Shaping a minibinder for the WxcM-like protein of Arcicella

An arginine sits in a loop of the WxcM-like protein from Arcicella, placing a long, positively charged side chain beside a site built mostly of strands. This protein, or possibly one domain of it, is the target for a 64-residue minibinder.

Target sequence: MAKLIILPQFIDERGELTVVENLFPHNYKSVCFIKNADGFVRERESKKKSHQALICINGSVDVSVKLNGKIQTYTLSSSNQCLLLKPEEWNILDNFKNNAILLVASNENYAIGDL

Starting binder sequence: MAEPIDDGFLVAFVPKDMSKEEKRRKIEEALEEARRRGLRGPIIQFLVEKAEDARRLMEELRRQ

The two are predicted to dock like this:
Amino acid sequence: MAKLIILPQFIDERGELTVVENLFPHNYKSVCFIKNADGFVRERESKKKSHQALICINGSVDVSVKLNGKIQTYTLSSSNQCLLLKPEEWNILDNFKNNAILLVASNENYAIGDL
Amino acid sequence: MAEPIDDGFLVAFVPKDMSKEEKRRKIEEALEEARRRGLRGPIIQFLVEKAEDARRLMEELRRQ
């Protein structure tokens, strides 16, 4: 099942730094972002062997995850929240709010149709 | 290496094989770069295996 983790953050007068380390057994091969998606729903089917990490760096988004008939919904609303998806998990991205920007990091190269 | 994705944040990729002091220095460089650009949003720093991975991922991100 998907796992929500809290990333280390460092905040001072210069800004807010979030560090992403050791999320998968493998190195990152792609990092993409989704923006300008307020009002749209994205269904993303489970794929192959790819692990994915979702980080909402602005605004908020809901992620509903389905595996083996179980459904769980996560709201990502802070840049230190990271949702780890397992390869066989379907997910639906919904409720993009407040000019949401969602980073998607994967241990697989992205294909044009994957987003 | 750091690249603004939108008006509010930076994304950086840093190799894992750096010493603790060098990783700290990279964090300070990212924060200073954000200040120079006037960015107030989050900086997301990915620790990656190798420097070539960092360059490749940054190039992919710039194309978006």
């Amino acid at each position: 099942m998907a796992k929500l983790i809290i990333l280390p953050q460092f905040i001072d007068e210069r800004g807010e730094l979030t560090v992403v380390e050791n999320l998968f057994p493998h190195n990152y091969k792609s990092v993409c972002f989704i923006k300008n998606a307020d009002g749209f729903v994205r269904e993303r089917e489970s794929k192959k062997k790819s692990h994915q990490a979702l980080i909402c760096i602005n605004g908020s988004v809901d992620v509903s995850v389905k595996l083996n008939g179980k459904i769980q919904t996560y709201t990502l609303s802070s840049s230190n929240q990271c949702l780890l998806l397992k390869p066989e998990e379907w997910n639906i991205l919904d409720n993009f709010k407040n000019n949401a920007i969602l980073l998607v990091a994967s241990n697989e190269n992205y294909a044009i149709g994957d987003l | 290496m750091a690249e603004p994705i939108d008006d509010g944040f930076l994304v950086a990729f840093v190799p894992k094989d750096m010493s603790k002091e060098e990783k700290r220095r990279k964090i300070e460089e990212a924060l200073e770069e954000a200040r120079r650009r006037g960015l107030r949003g989050p900086i997301i720093q990915f620790l990656v295996e190798k420097a070539e991975d960092a360059r490749r991922l940054m190039e992919e991100l710039r194309r978006q």

All structures and effects on binding here are computational predictions, not measurements. Each mutant is made from and compared with the baseline, the best design so far. Mutations are always in the binder, and target residues are labelled as such.

The first mutant combines K16A, Q45F, L57Y and Q64R. The starting design cannot be placed reliably on the target, so the old residues have no known partners. The mutant's predicted affinity is diminished. Its placement is also uncertain, leaving no contacts to explain the loss.

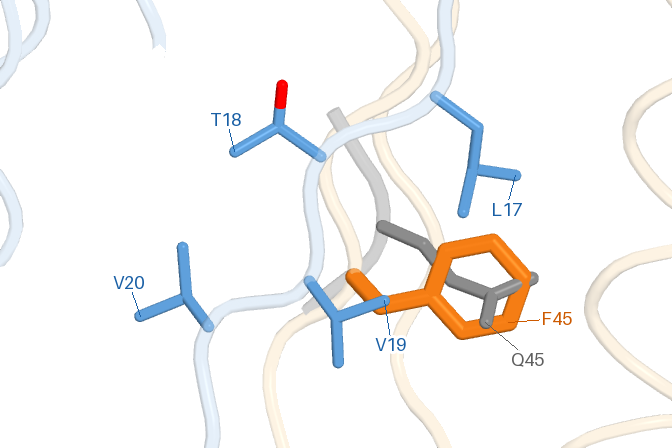
Q45F near target residues L17 to V20, with the old side chain in gray, the new one in orange and the target in blue. Only one of the repeated predictions is pictured each time, with dashes for its possible hydrogen bonds; the discussion ignores those that don't recur across predictions.

K16L, V48I, L57F and E60A alter a loop, strand 3 and helix 2 of the same unplaced design. Per the model, they probably impair recognition of the target. Again no dependable complex emerges, and the starting design remains the baseline.

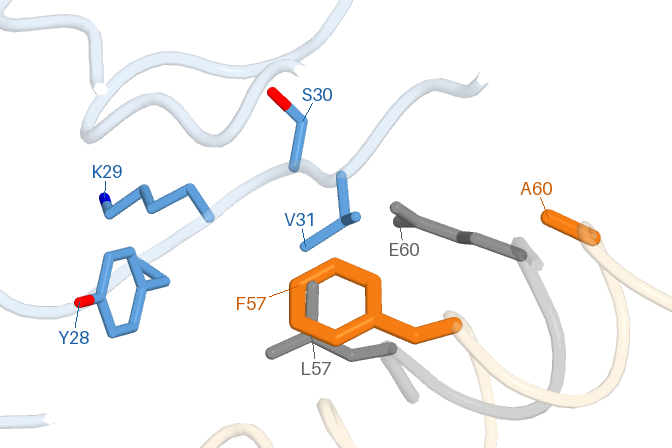
L57F and E60A beside target residues Y28 to V31.

L31F, Q45V and E60Q fall in helix 1, strand 3 and helix 2, still without known partners. With these mutations, affinity will probably increase, and the mutant becomes the baseline. A defined complex now appears. F31 lies against target R14, G15 and L17, while V45 touches target L17 and forms backbone hydrogen bonds with target T18 and V20. Q60 rests on target S30 and hydrogen-bonds to the backbone of target K29 and V31. The binder seems to pair with a target strand and brace it with helices, although no single mutation can take the credit.

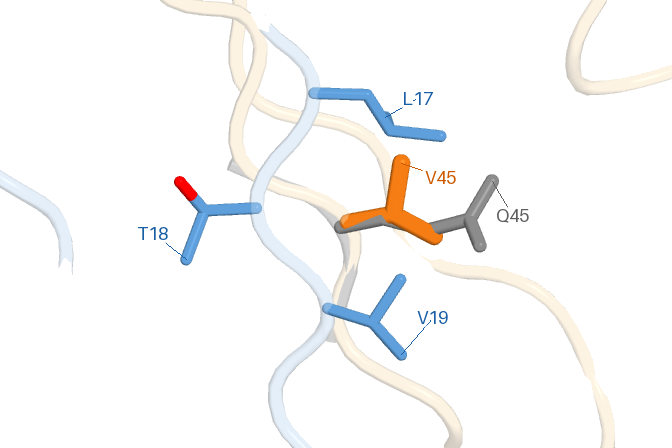
Q45V beside target L17, T18 and V19.

The next mutant carries G8D, A34K, V45M and L47E. G8 and A34 have no steady partners; V45 pairs with the target strand, as does L47, which touches target V19 and E21. The computed call is a gain, and all four are kept. D8 reaches target I101, K34 grazes target R14 and G15, and M45 touches target V19. The backbone bonds survive, and binder D6 now meets target K35. These added contacts may outweigh the repulsion expected between E47 and target E21.

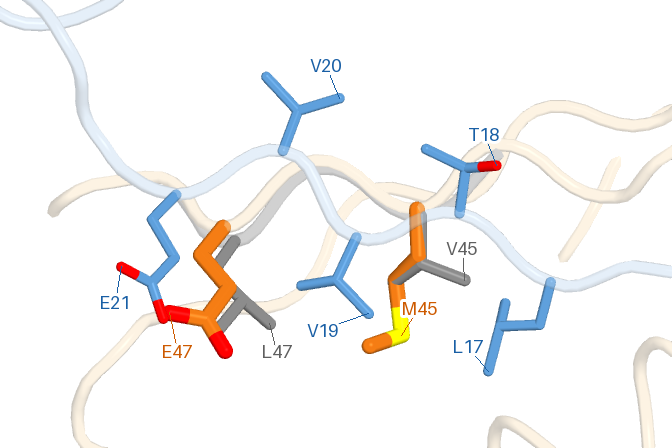
L47E and V45M along target residues L17 to E21.

E47D, D53H and L61Q replace residues that touch target E21, N27 and V31, respectively. Predicted affinity falls below the baseline. Those contacts persist, and D47 and Q61 add hydrogen bonds to the target backbone, but binder F46 loses target V31. Placing a polar glutamine against that valine may cost more than the new bonds return.

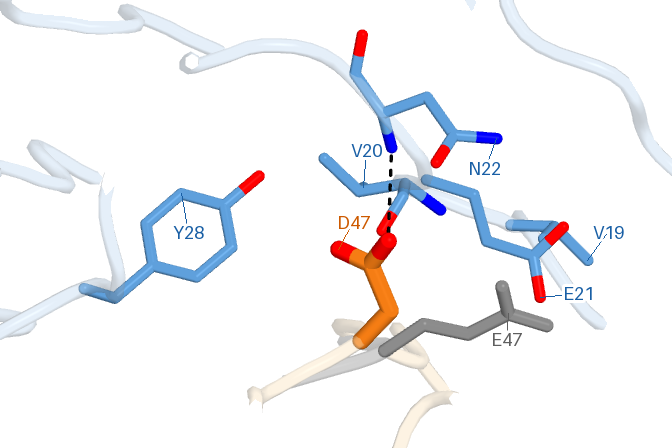
E47D near target V20, E21 and N22.

K20R exchanges a helix 1 lysine that has no steady target contact. The model suggests that recognition is left intact. The arginine keeps the charge and likewise finds no partner, so the baseline stands.

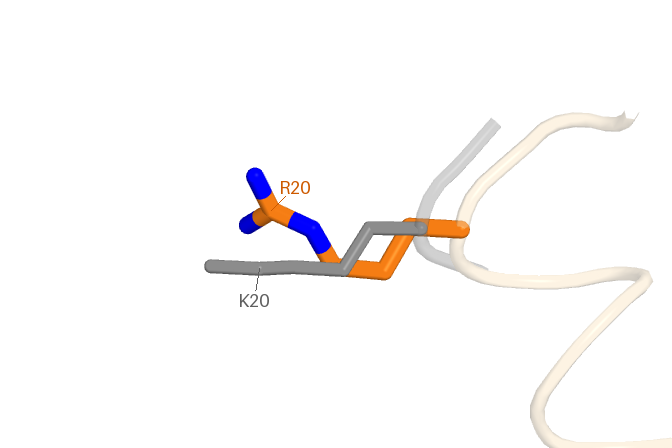
K20R, with no target residue close enough to draw.

M45Q, L57W and L61Y alter the paired strand and two helix 2 leucines, of which L57 touches target Y28, K29 and S30, and L61 touches target V31. Affinity will probably decrease sharply. The binder can no longer be placed with confidence. The large rings may crowd the helix away, or glutamine may suit the nonpolar strand contact poorly.

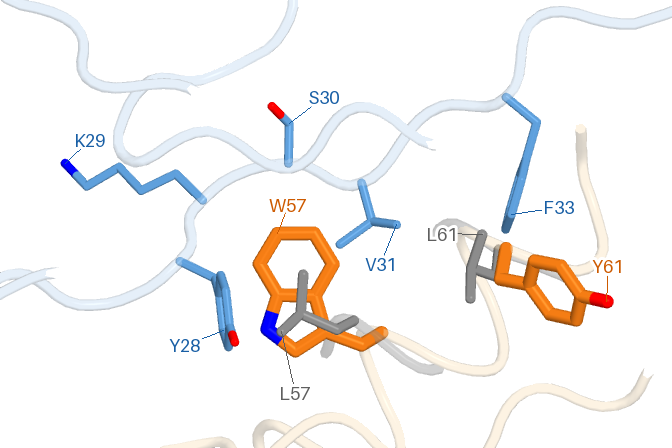
L57W and L61Y beside target Y28 to V31 and F33.

D6Y and F9M replace an aspartate salt-bridged to target K35 and a phenylalanine resting on target I57 and I101. The predicted result is a loss. Y6 touches target F33, K35 and I101, and M9 adds target F33 to its neighbours. However, the salt bridge is gone, and binder I5 and F46 lose target F33 and V31, respectively. The new packing apparently fails to compensate.

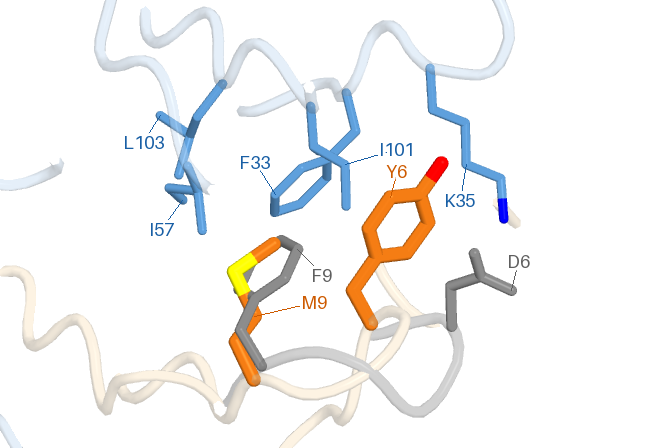
F9M and D6Y among target F33, K35, I57, I101 and L103.

F13R, M45N, F46V and L57N come next. F13 touches target V31, M45 and L57 sit as before, and F46 nestles among target V20, Y28, V31, L103 and A105. Predicted affinity is greatly diminished, and no reliable complex remains. Every substitution makes a hydrophobic contact residue smaller or more polar, which plausibly strips the interface of its core.

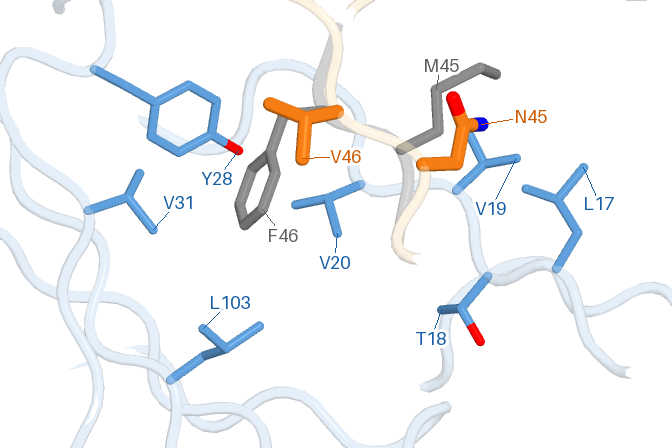
F46V and M45N laid onto the baseline pose, near target L17 to V20, Y28, V31 and L103.

I27Y, F46Y and Q64R change the isoleucine on target L17, the same enclosed phenylalanine, and a glutamine that touches target C32 and F33 and bonds to the backbone of target V31. Per the model, recognition is probably severely impaired. The binder's position becomes uncertain. A hydroxyl buried at position 46 could be responsible, but so could the added bulk at either other position.

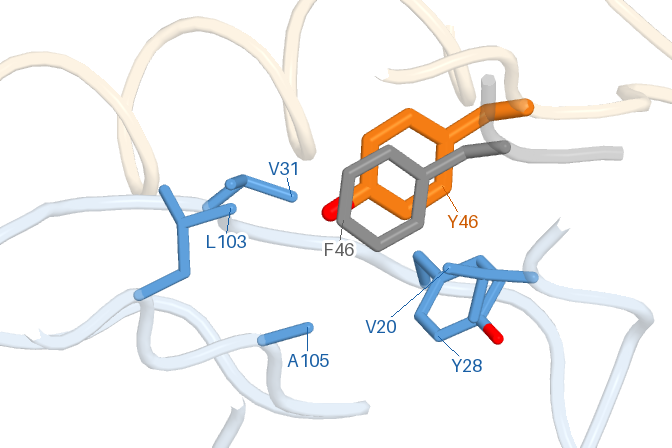
F46Y laid onto the baseline pose, among target V20, Y28, V31, L103 and A105.

L39V shortens a loop residue with no steady target contact. Affinity will probably increase, and the mutation is carried forward. V39 makes no steady contact either, but binder F9 gains target F33, I27 gains target F10, and M45 shifts from target V19 to L17, while D53 loses a hydrogen bond to target N27. The benefit seems indirect, perhaps a small change in how the binder settles.

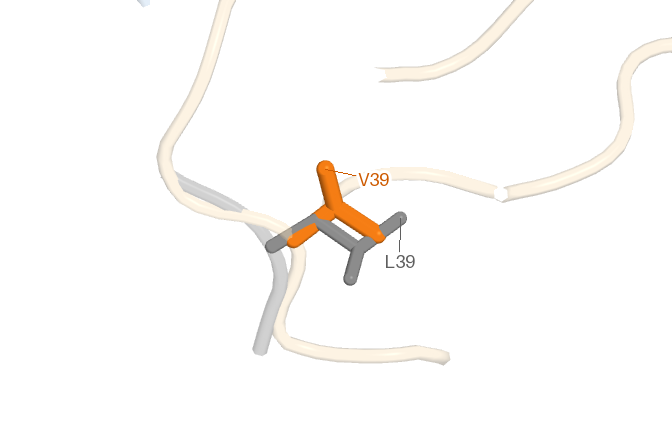
L39V, with no target residue close enough to draw.

F31R replaces the ring that spans target R14, G15, E16 and L17. The computed call is a loss. R31 retains only target R14, setting positive charge against positive charge, and binder I27 and M45 lose target F10 and L17, respectively. Both repulsion and reduced coverage probably contribute.

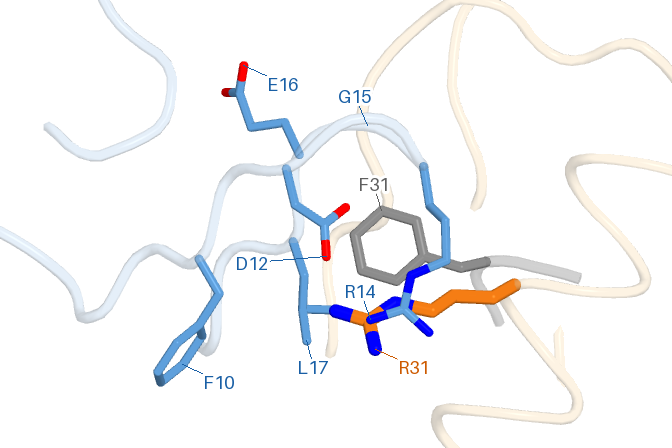
F31R near target F10, D12 and R14 to L17.

F31V puts a small nonpolar residue in place of that same ring on target R14 to L17. Predicted affinity drops far below the baseline. V31 also touches only target R14, and the same contacts of binder I27 and M45 disappear. Since valine brings no charge, lost coverage is the likely common cause: a broad ring can lie along the loop and its glycine, whereas a short branched chain cannot.

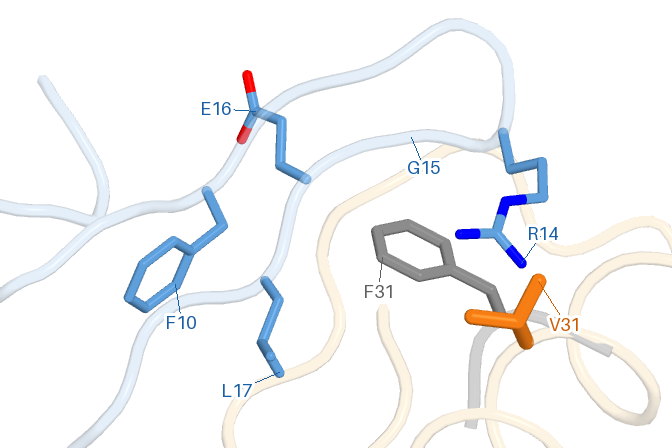
F31V near target F10 and R14 to L17.

F13L, A30V, F31I and E49Q are made together. F13 touches target V31, A30 brushes target L17, F31 covers the loop, and E49 meets target N27. The model indicates greatly impaired recognition. Q49 keeps its partner, but L13 and V30 have no steady contact, and I31 reaches only target R14. The resemblance to F31V suggests that losing the ring contributes here too.

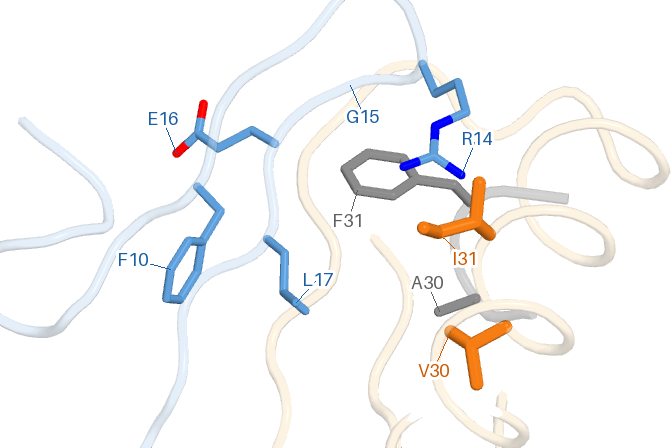
F31I and A30V near target F10 and R14 to L17.

Another mutant joins E28Q, P42S, I43K and Q64K. E28 forms a salt bridge with target R14, P42 touches target E16 and I57, and I43 rests on target L17 while pairing with the backbone of target E16 and T18. Q64 bonds to the backbone of target V31 and F33. Affinity will probably decrease steeply. No trustworthy placement survives, perhaps because a salt bridge is removed just as charge enters the nonpolar contact with target L17.

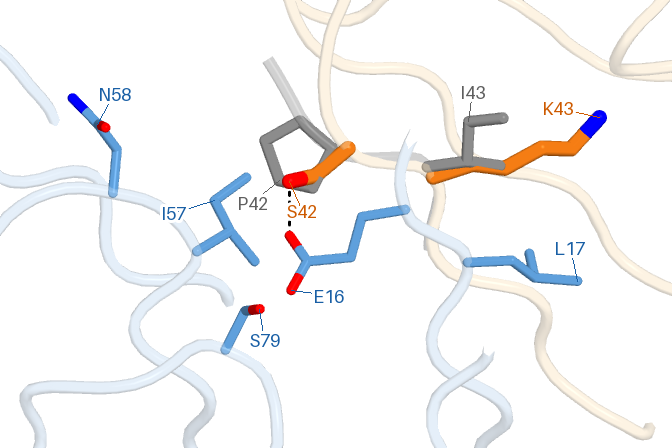
I43K and P42S near target E16, L17 and I57.

M18W and E32D alter a loop and helix 1, at positions without steady target contacts. The prediction is a loss. Neither new residue gains a partner, yet binder I27, M45 and Q64 lose target F10, L17 and I112, respectively. The cause is unclear, though aspartate's weaker preference for helices could play a part.

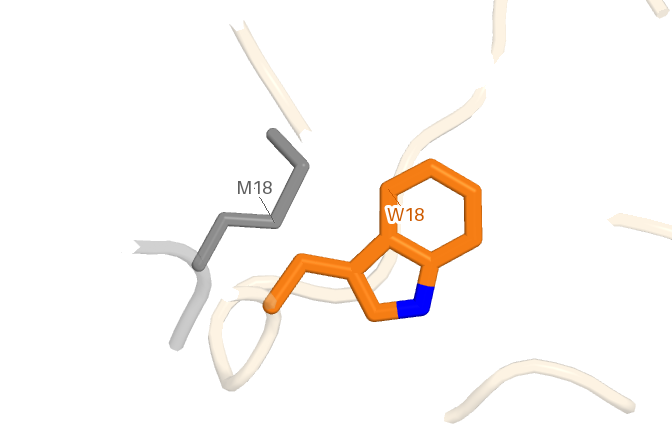
M18W, with no target residue close enough to draw.

K16E and E49A change two loop residues, the first without a steady partner and the second touching target N27. Predicted affinity improves, and both are kept. Binder E16 still has no steady contact, and A49 only skims target N27. Elsewhere, binder R56 settles against target K29 and F9 loses target F33. These small shifts offer no clear explanation.

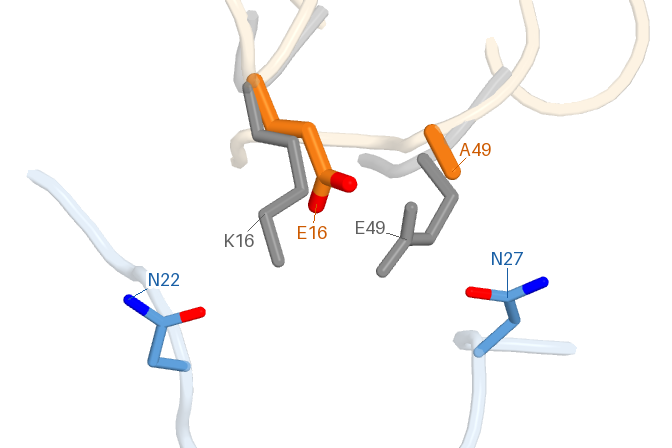
E49A and K16E, with target N22 and N27.

F9Y, I44R and L57A replace F9 on target I57, I101 and L103, I44 on target I57 and L103, and L57 on target K29 and S30. Per the model, recognition is probably badly impaired. The complex is no longer well defined. A hydroxyl and a charge would enter a hydrophobic patch while helix 2 loses packing, and any of these could matter.

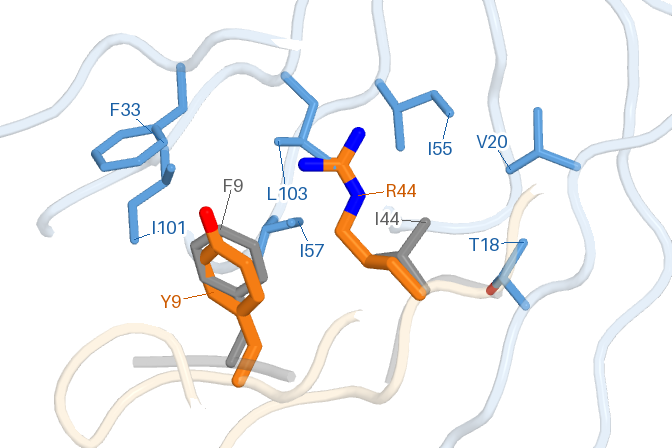
I44R and F9Y laid onto the baseline pose, near target I57, I101 and L103.

D8N neutralizes an aspartate that touches target I101 and, in this baseline, forms a salt bridge with target K35. Affinity will probably decrease. N8 keeps the contact with target I101 but loses the bridge. Because the two side chains are similar in shape, the negative charge is probably what matters.

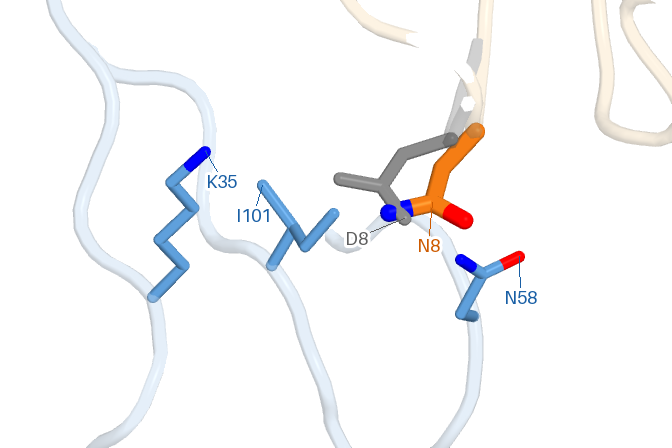
D8N near target K35, N58 and I101.

The best design is therefore the baseline established by K16E and E49A, which also carries G8D, L31F, A34K, L39V, Q45M, L47E and E60Q. Its modelled interface is confident, and its predicted binding is far better than that of the start.

Final binder sequence: MAEPIDDDFLVAFVPEDMSKEEKRRKIEEAFEEKRRRGVRGPIIMFEVAKAEDARRLMEQLRRQ

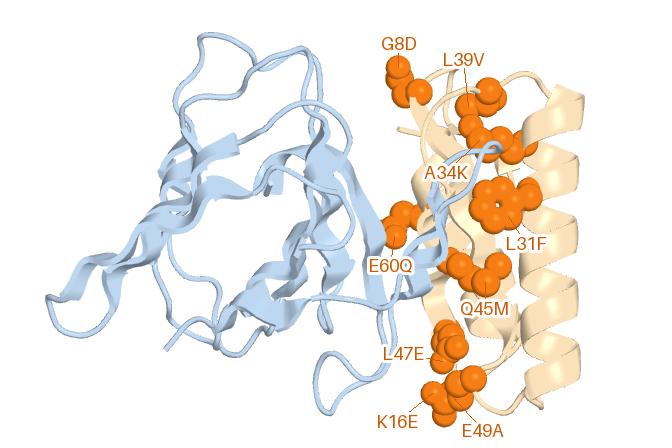
The final complex, with the target in pale blue, the binder in pale orange and side chains that differ from the start as orange spheres.

The predictions favor a binder whose strand, through positions 43, 45 and 47, pairs with the backbone of target E16, T18 and V20. Nonpolar side chains surround this pairing: binder I27, I43 and M45 on target L17, F9 and I44 on target I57 and L103, and F46 among target V20, Y28, V31 and L103. Along target K29 to F33, the favored helix 2 offers leucines at 57 and 61, with R56, Q60 and the terminal Q64 bonding to the target backbone. Most of these preferences rest on combined mutations and are correspondingly tentative.

The clearest preferences come from single mutations: phenylalanine at binder position 31 to cover target R14 to L17, a negative charge at 8 to face target K35, and valine over leucine at 39, away from the interface. Binder D6 and E28 add salt bridges to target K35 and R14, respectively. The predictions argue against a short or positively charged side chain at 31, against neutralizing D8 and, less firmly, against polar groups in the hydrophobic core or bulky rings on the contact face of helix 2.